Side-chain replacements in a nanobody against a yeast BolA protein

The target is a BolA protein from a yeast of the Candida/Lodderomyces clade. The site is a helical surface with adjoining loops, where hydrophobic side chains lie among charged ones.

Target sequence: MFRRCIKSMSTSVSTKGPIETSIANKLTTNFKPTFLEVRNDSHKHAGHHGLRGATNTTESHFFVKMQSEAFNGLNLPSRHRLVYGALDDEFKNHGLHALQMKLKGTNETMN

Starting nanobody: DVQLVESGGGLVQPGGSLRLSCAASESILGFGFMAWYRQGPGEQRELVAVISSSGITDYADSVKGRFTISRDNAKNMVYLLMSNLRPEDTAVYYCNRWPGGPWGQGTQVTVSS

Predicted starting complex, target first:
């Protein structure tokens, strides 16, 4: 009696994908942060991707918490603009849809 | 460490223009942001402009519409085109691999009638 071949090598949802890796690398390079947290929040939006043509359903929504000397003296709109600028390729070409951000200078408390 | 050398400063009348240059000793293609800072007499160094590797820019409110930052990654150069200069633009201008350094030695810009 042959056992049914069940081949399931699932990568867990905790495995970092290429977009999360690119975000972390680019933010580190561009801002040299003293603190960086990148969290994939895409699972909070999973139920609405019924579209057959969706190309990014697992790495579309991120949260970033970052502290960097780069933000000292910058207002919040400027900080956001610079982060969007650093991740322009991910937004335009890789299906990054939404980014929530908490961005602090080193002269500010990171609560 | 990369070395940055600023040039193009000088004495200019109000309303005049200058183009500052920053030469890097190695490729800036792998750098993220490059920036210009300035420091007036007795003042702290302040950010003037930044530019990303892809050309995204931001400016201090005091220079918006008058200053333009640009970069030439192939030549390892960063530029600051300053137009409609005012006496309050008088400062030593520094090029910087943003954020935090390294810094150049600076170039003096003096706007005086």
């Amino acid at each position: 009696m042959f056992r049914r071949c069940i081949k399931s090598m699932s990568t867990s949802v905790s495995t970092k994908g290429p977009i999360e890796t690119s975000i972390a690398n680019k933010l580190t390079t561009n801002f040299k942060p003293t603190f960086l947290e990148v969290r994939n929040d895409s699972h909070k939006h999973a139920g609405h991707h019924g579209l057959r043509g969706a190309t990014n359903t697992t790495e579309s929504h991120f949260f970033v918490k970052m502290q960097s000397e780069a933000f000292n003296g910058l207002n919040l709109p400027s900080r956001h603009r610079l982060v969007y600028g650093a991740l322009d390729d991910e937004f335009k070409n890789h299906g990054l849809h939404a980014l929530q951000m908490k961005l602090k200078g080193t002269n500010e408390t990171m609560n | 460490d990369v070395q940055l050398v600023e040039s193009g400063g000088g004495l200019v009348q109000p309303g005049g223009s200058l183009r500052l240059s920053c030469a890097a000793s190695e490729s800036i293609l792998g750098f993220g942001f490059m920036a210009w800072y300035r420091q007036g007499p007795g003042e702290q160094r302040e950010l003037v402009a930044v530019i990303s590797s892809s050309g995204i820019t931001d400016y201090a409110d005091s220079v918006k519409g008058r200053f333009t930052i640009s970069r030439d990654n192939a030549k390892n150069m960063v530029y600051l085109l300053m137009s409609n200069l005012r006496p309050e633009d008088t400062a030593v201008y520094y090029c910087n691999r943003w954020p935090g350094g390294p810094w150049g030695q600076g170039t003096q810009v003096t706007v005086s009638s």

Residues are numbered sequentially along each chain, not by an antibody scheme. All structures here are models, so every effect on binding is a prediction.

At the start, the binder's Phe33 (CDR1) and Trp98 (CDR3) rest against target Phe31 and Leu82, and its Asp58 (CDR2) pairs with target Arg81. Each step alters the parent sequence, meaning the best design so far, and is compared with it.

The first step, G101E in CDR3, leaves predicted binding unchanged. The glycine has no steady contact and the glutamate only grazes target Lys32, apparently too loosely for the opposite charges to matter. The parent sequence stays.

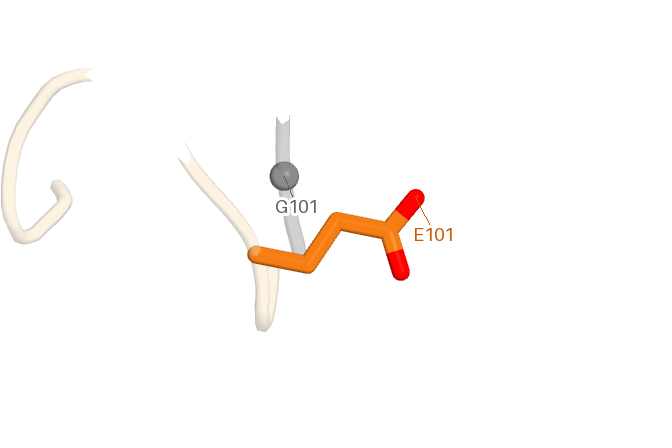
G101E, with the old side chain gray and the new one orange; target residues, blue in these close-ups, are too distant to appear. Only one of the repeated predictions is pictured each time, with dashes for its possible hydrogen bonds; the text follows the consensus of the predictions, so the two can differ.

Together, F33Y and D58E improve predicted binding and are carried forward. Tyr33 gives up packing on target Phe31 and Ala86 but hydrogen-bonds to the backbone of target Leu82. The longer Glu58 keeps the salt bridge to target Arg81 and reaches Leu82, while losing target Ser78. Either replacement could be responsible.

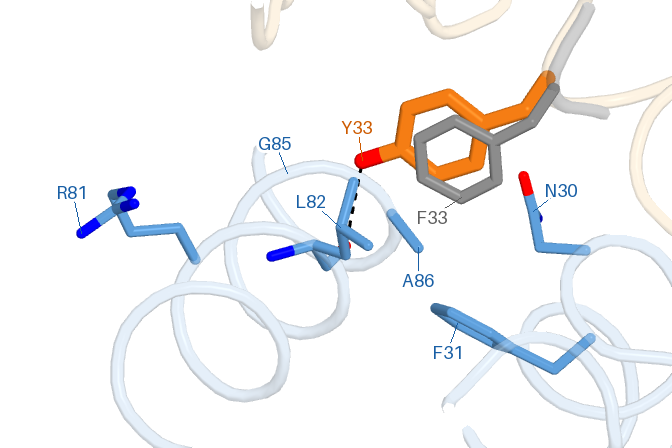
F33Y with target Asn30, Phe31, Arg81, Leu82, Gly85 and Ala86.

E58R is predicted to diminish binding sharply and is discarded. The model finds no reliable placement for this variant. The likely cause is charge reversal, which removes the salt bridge and sets one arginine against another, target Arg81.

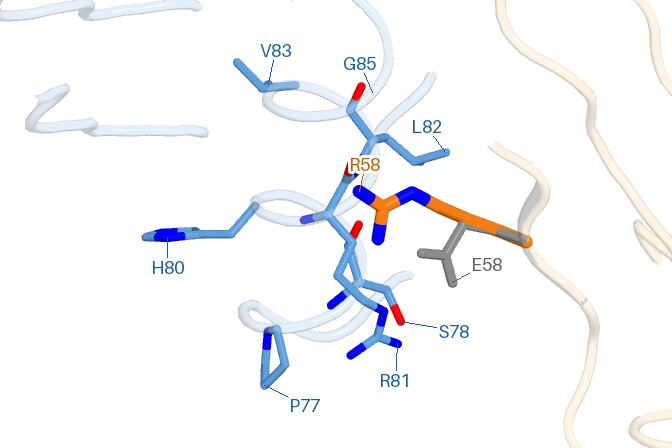
E58R laid onto the earlier pose, near target Ser78, Arg81 and Leu82.

With G30N, G32L and W98L, the design ranks better and becomes the parent sequence. The binder's new Asn30 makes no steady contact, but its Leu32 packs on target Asn30 and Ala86, where glycine offered no side chain. Leu98 keeps only target Ala70 among the tryptophan's partners. The binder also shifts, bringing its Leu47 against target Leu74 and letting its Glu58 hydrogen-bond to target Ser78, so the gain cannot be assigned to one replacement.

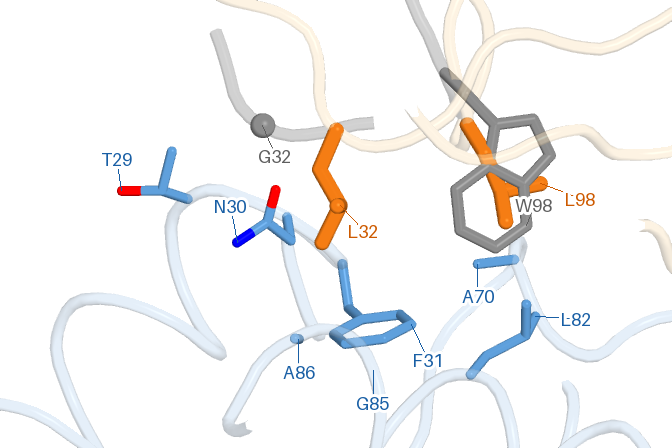
W98L and G32L with target Asn30, Phe31, Ala70, Leu82 and Ala86.

Combining V50Q, E58W and P99Q greatly reduces predicted binding, and none is kept. No trustworthy complex emerges. Tryptophan cannot replace the salt bridge to target Arg81, and polar glutamines displace a valine near target Leu82 and a proline lying on target Phe31, Lys32 and Ala70. Any of these might be costly.

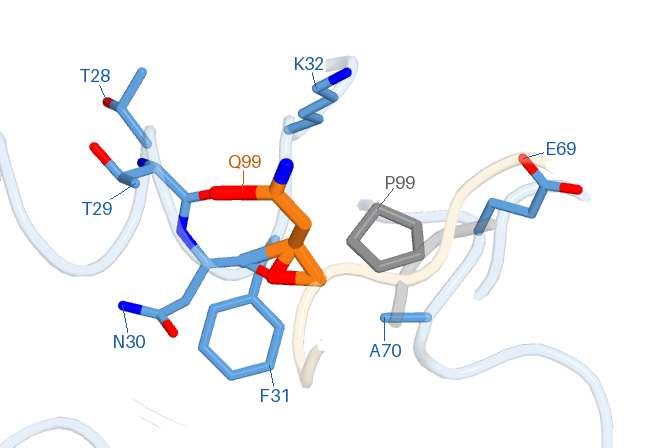
P99Q with target Phe31, Lys32, Glu69 and Ala70.

The pair V50S and G100R ranks far worse and is dropped, with its docking uncertain. In the parent sequence, Val50 only brushes target Leu82 and Gly100 only brushes target Glu69. Such light contacts do not explain the loss, though a nearby opposite charge evidently does not guarantee a gain for arginine.

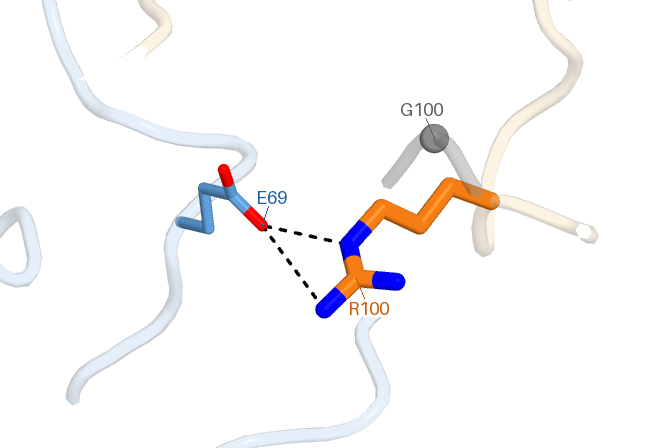
G100R with target Glu69.

I56D, in CDR2, is predicted to boost binding and joins the parent sequence. Neither side chain touches the target steadily at this stage, so contacts leave the benefit unexplained.

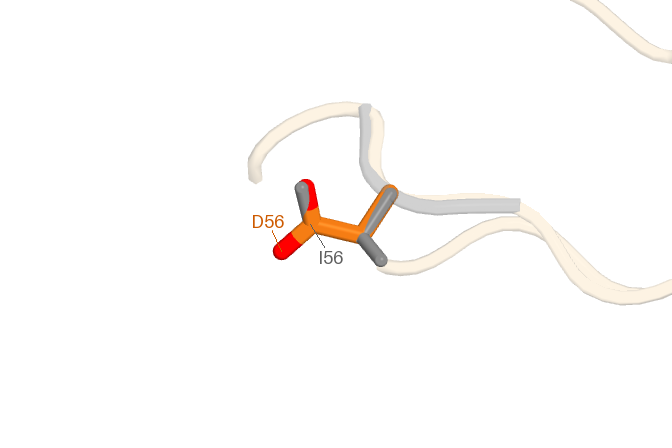
I56D, with no target residue close enough to draw.

Predicted binding is greatly reduced by L98K, which is rejected. Leu98 packs on target Ala70, whereas the lysine variant has no dependable binding geometry. A charge is probably hard to accommodate against this hydrophobic patch, especially with target Lys32 nearby.

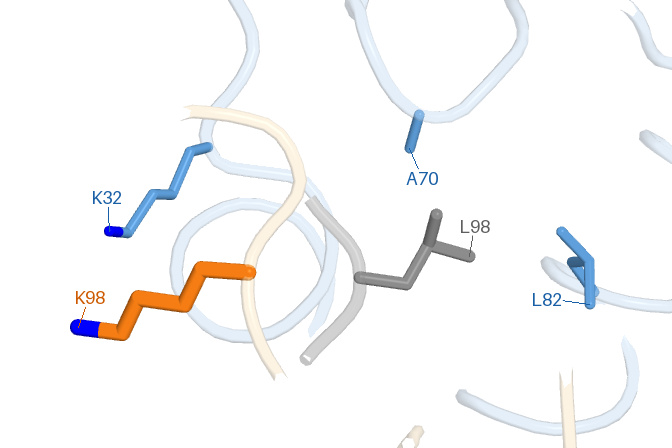
L98K laid onto the earlier pose, with target Lys32, Ala70 and Leu82.

The step with S53R and P99G ranks better, and both are retained. Position 53 has no steady contact before or after. Gly99 only skims the target Phe31, Lys32 and Ala70 that proline packed against, but the binder's framework gains contacts: Gln44 meets target Asn107, and Arg45 forms a salt bridge with target Glu69 and a backbone hydrogen bond to target Asn72. A more flexible CDR3 may let the framework settle closer.

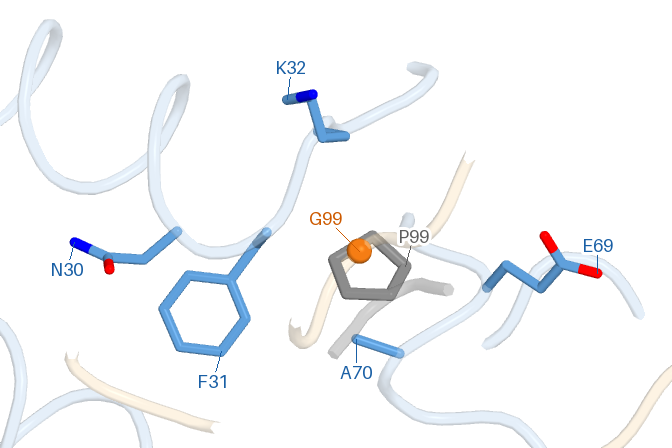
P99G with target Asn30, Phe31, Lys32, Glu69 and Ala70.

Y33N, L98Y and G99A together diminish predicted binding severely and are set aside. The complex cannot be modeled with confidence. Asparagine may be too short to cover target Leu82 as Tyr33 does, while tyrosine brings a hydroxyl to where Leu98 now packs on target Phe31 and Ala70. Their effects cannot be separated from that of the alanine.

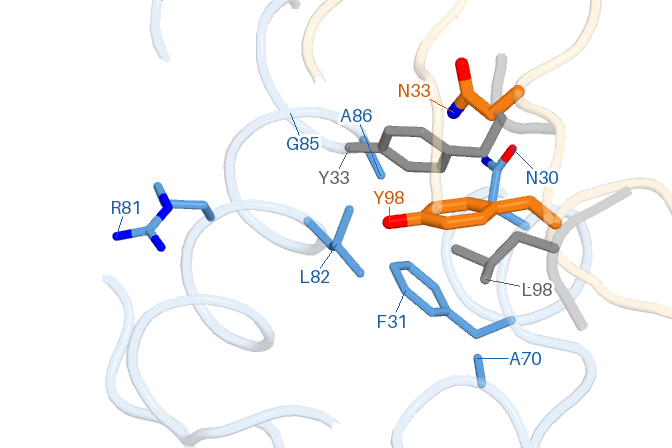
L98Y and Y33N laid onto the earlier pose, with target Phe31, Ala70 and Leu82.

For L32H, Y33L and L98M, predicted binding is much reduced, so the parent sequence stands. The binder shifts: His32 lies on target Asp88, Leu33 leaves target Leu82 for Gly85, and Met98 spreads over target Asn30, Phe31, Leu82 and Ala86. The binder's Gln44 and Arg45 lose the contacts they had gained. Broader packing by one residue apparently cannot offset these losses.

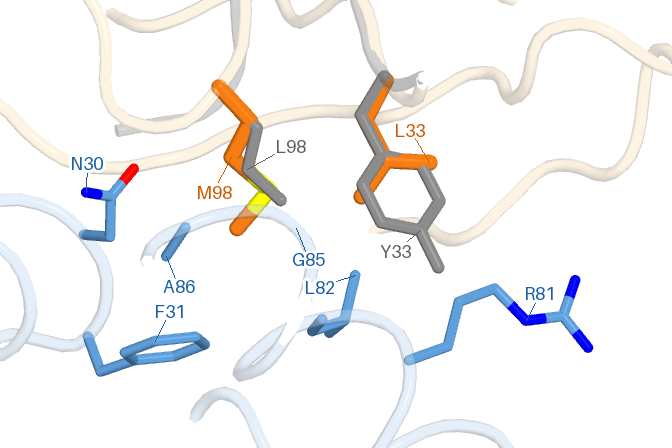
L98M and Y33L with target Asn30, Phe31, Leu82 and Ala86, the old binder laid onto the new pose.

E58R combined with G99E ranks far worse and is not adopted. Glu99 packs along target Thr29 to Lys32, but Arg58 sits beside target Arg81 with a like charge in place of the salt bridge. Repulsion is a plausible cause, consistent with E58R alone.

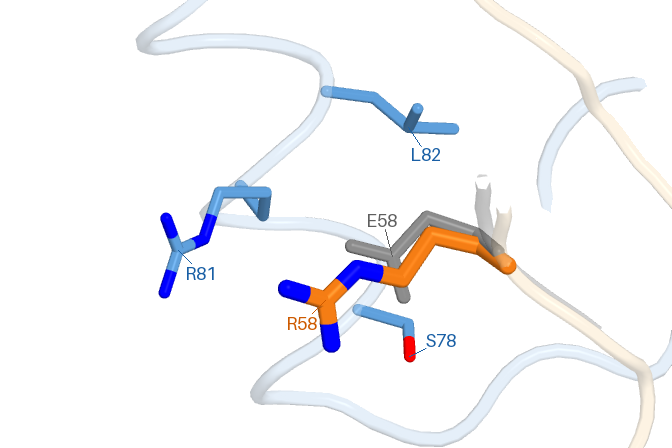
E58R with target Ser78, Arg81 and Leu82.

Predicted binding is unchanged by L32F, R97K and L98I, which are not taken up. Phe32 keeps target Ala86 and trades target Asn30 for Gly85. Ile98 keeps target Ala70 but loses Phe31, and Lys97 barely reaches target Lys32, the like charge that Arg97 sits near. Each preserves its hydrophobic or basic character, which may be why the set is tolerated.

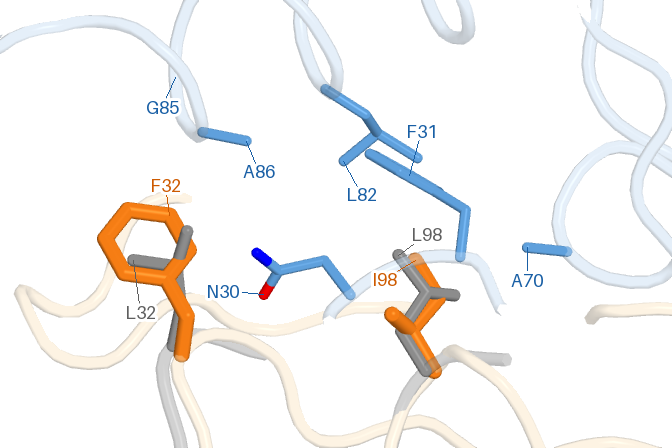
L98I and L32F with target Asn30, Phe31, Ala70, Gly85 and Ala86.

G55L ranks about level with the parent sequence, which is kept. Neither residue at this CDR2 position holds a contact, so the added hydrophobic surface seems to go unused.

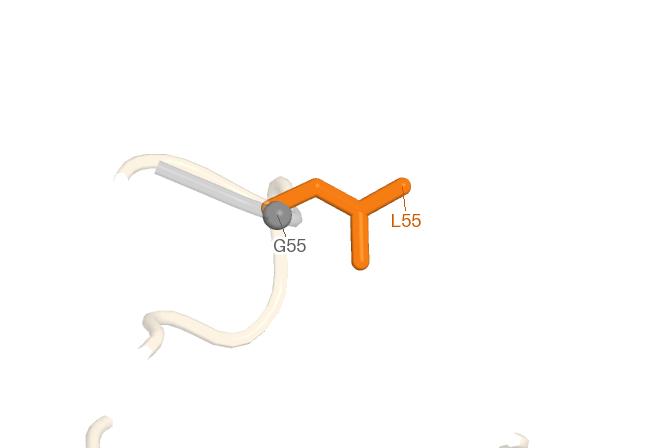
G55L, with no target residue close enough to draw.

The reversion Y33F has no clear effect on predicted binding, and tyrosine stays. Phenylalanine loses the hydrogen bond to the target Leu82 backbone but still packs on that residue and adds target Asn30 and Ala86. In this background, the shared ring appears to matter more than the hydroxyl.

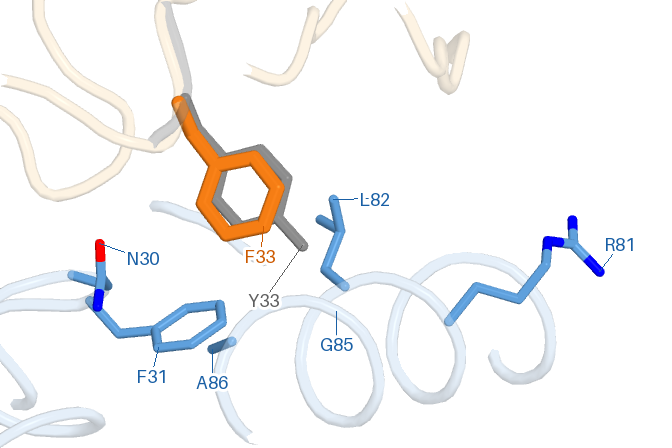
Y33F with target Asn30, Phe31, Leu82 and Ala86.

R53N also leaves predicted binding unchanged, and arginine remains. Neither side chain contacts the target steadily. This hints that P99G drove the earlier joint gain, although it was never tested alone.

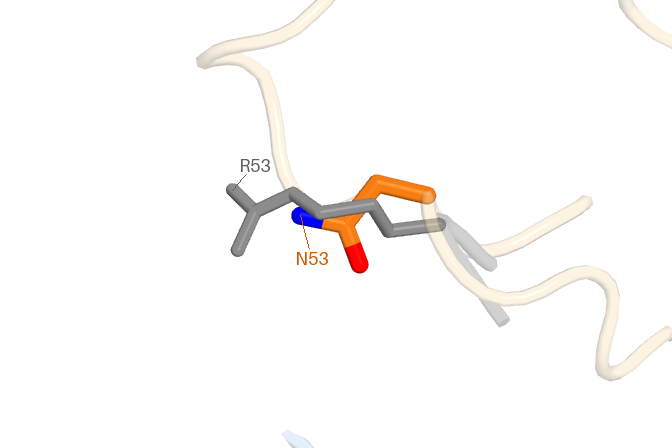
R53N, with no target residue close enough to draw.

The best design is the one reached with S53R and P99G, which also carries G30N, G32L, F33Y, I56D, D58E and W98L. It ranks far better than the start, and its modeled interface is confident.

Final sequence: DVQLVESGGGLVQPGGSLRLSCAASESILNFLYMAWYRQGPGEQRELVAVISRSGDTEYADSVKGRFTISRDNAKNMVYLLMSNLRPEDTAVYYCNRLGGGPWGQGTQVTVSS

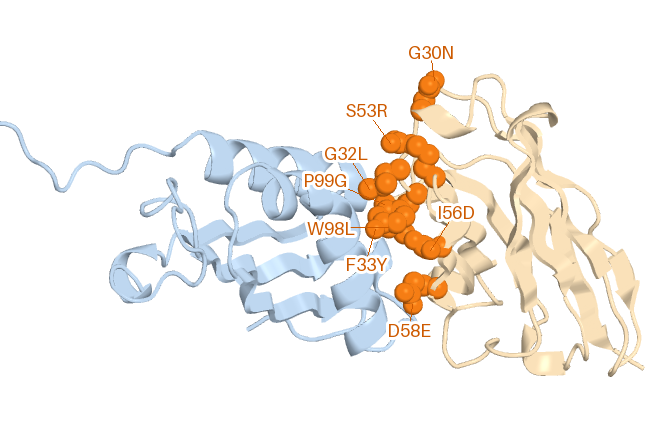
The final complex, with the target pale blue, the binder pale orange and side chains that differ from the start as orange spheres.

Against this target, the predictions favor an acidic side chain at binder position 58, facing target Arg81 and Ser78. They favor an aromatic ring at 33 over target Leu82, and hydrophobic side chains at 32, against target Ala86, and at 98, against target Phe31 and Ala70, where leucine serves well. Glycine at 99 accompanies a framework contact in which binder Arg45 pairs with target Glu69 and binder Leu47 rests on target Leu74. Aspartate at 56 is favored without an evident contact, while positions 53, 55 and 101 tolerate the changes tried. The clearest things to avoid are arginine at 58 and lysine at 98. Polar residues at 50 and nonaromatic ones at 33 also deserve caution, though they rank poorly only in combination with other replacements.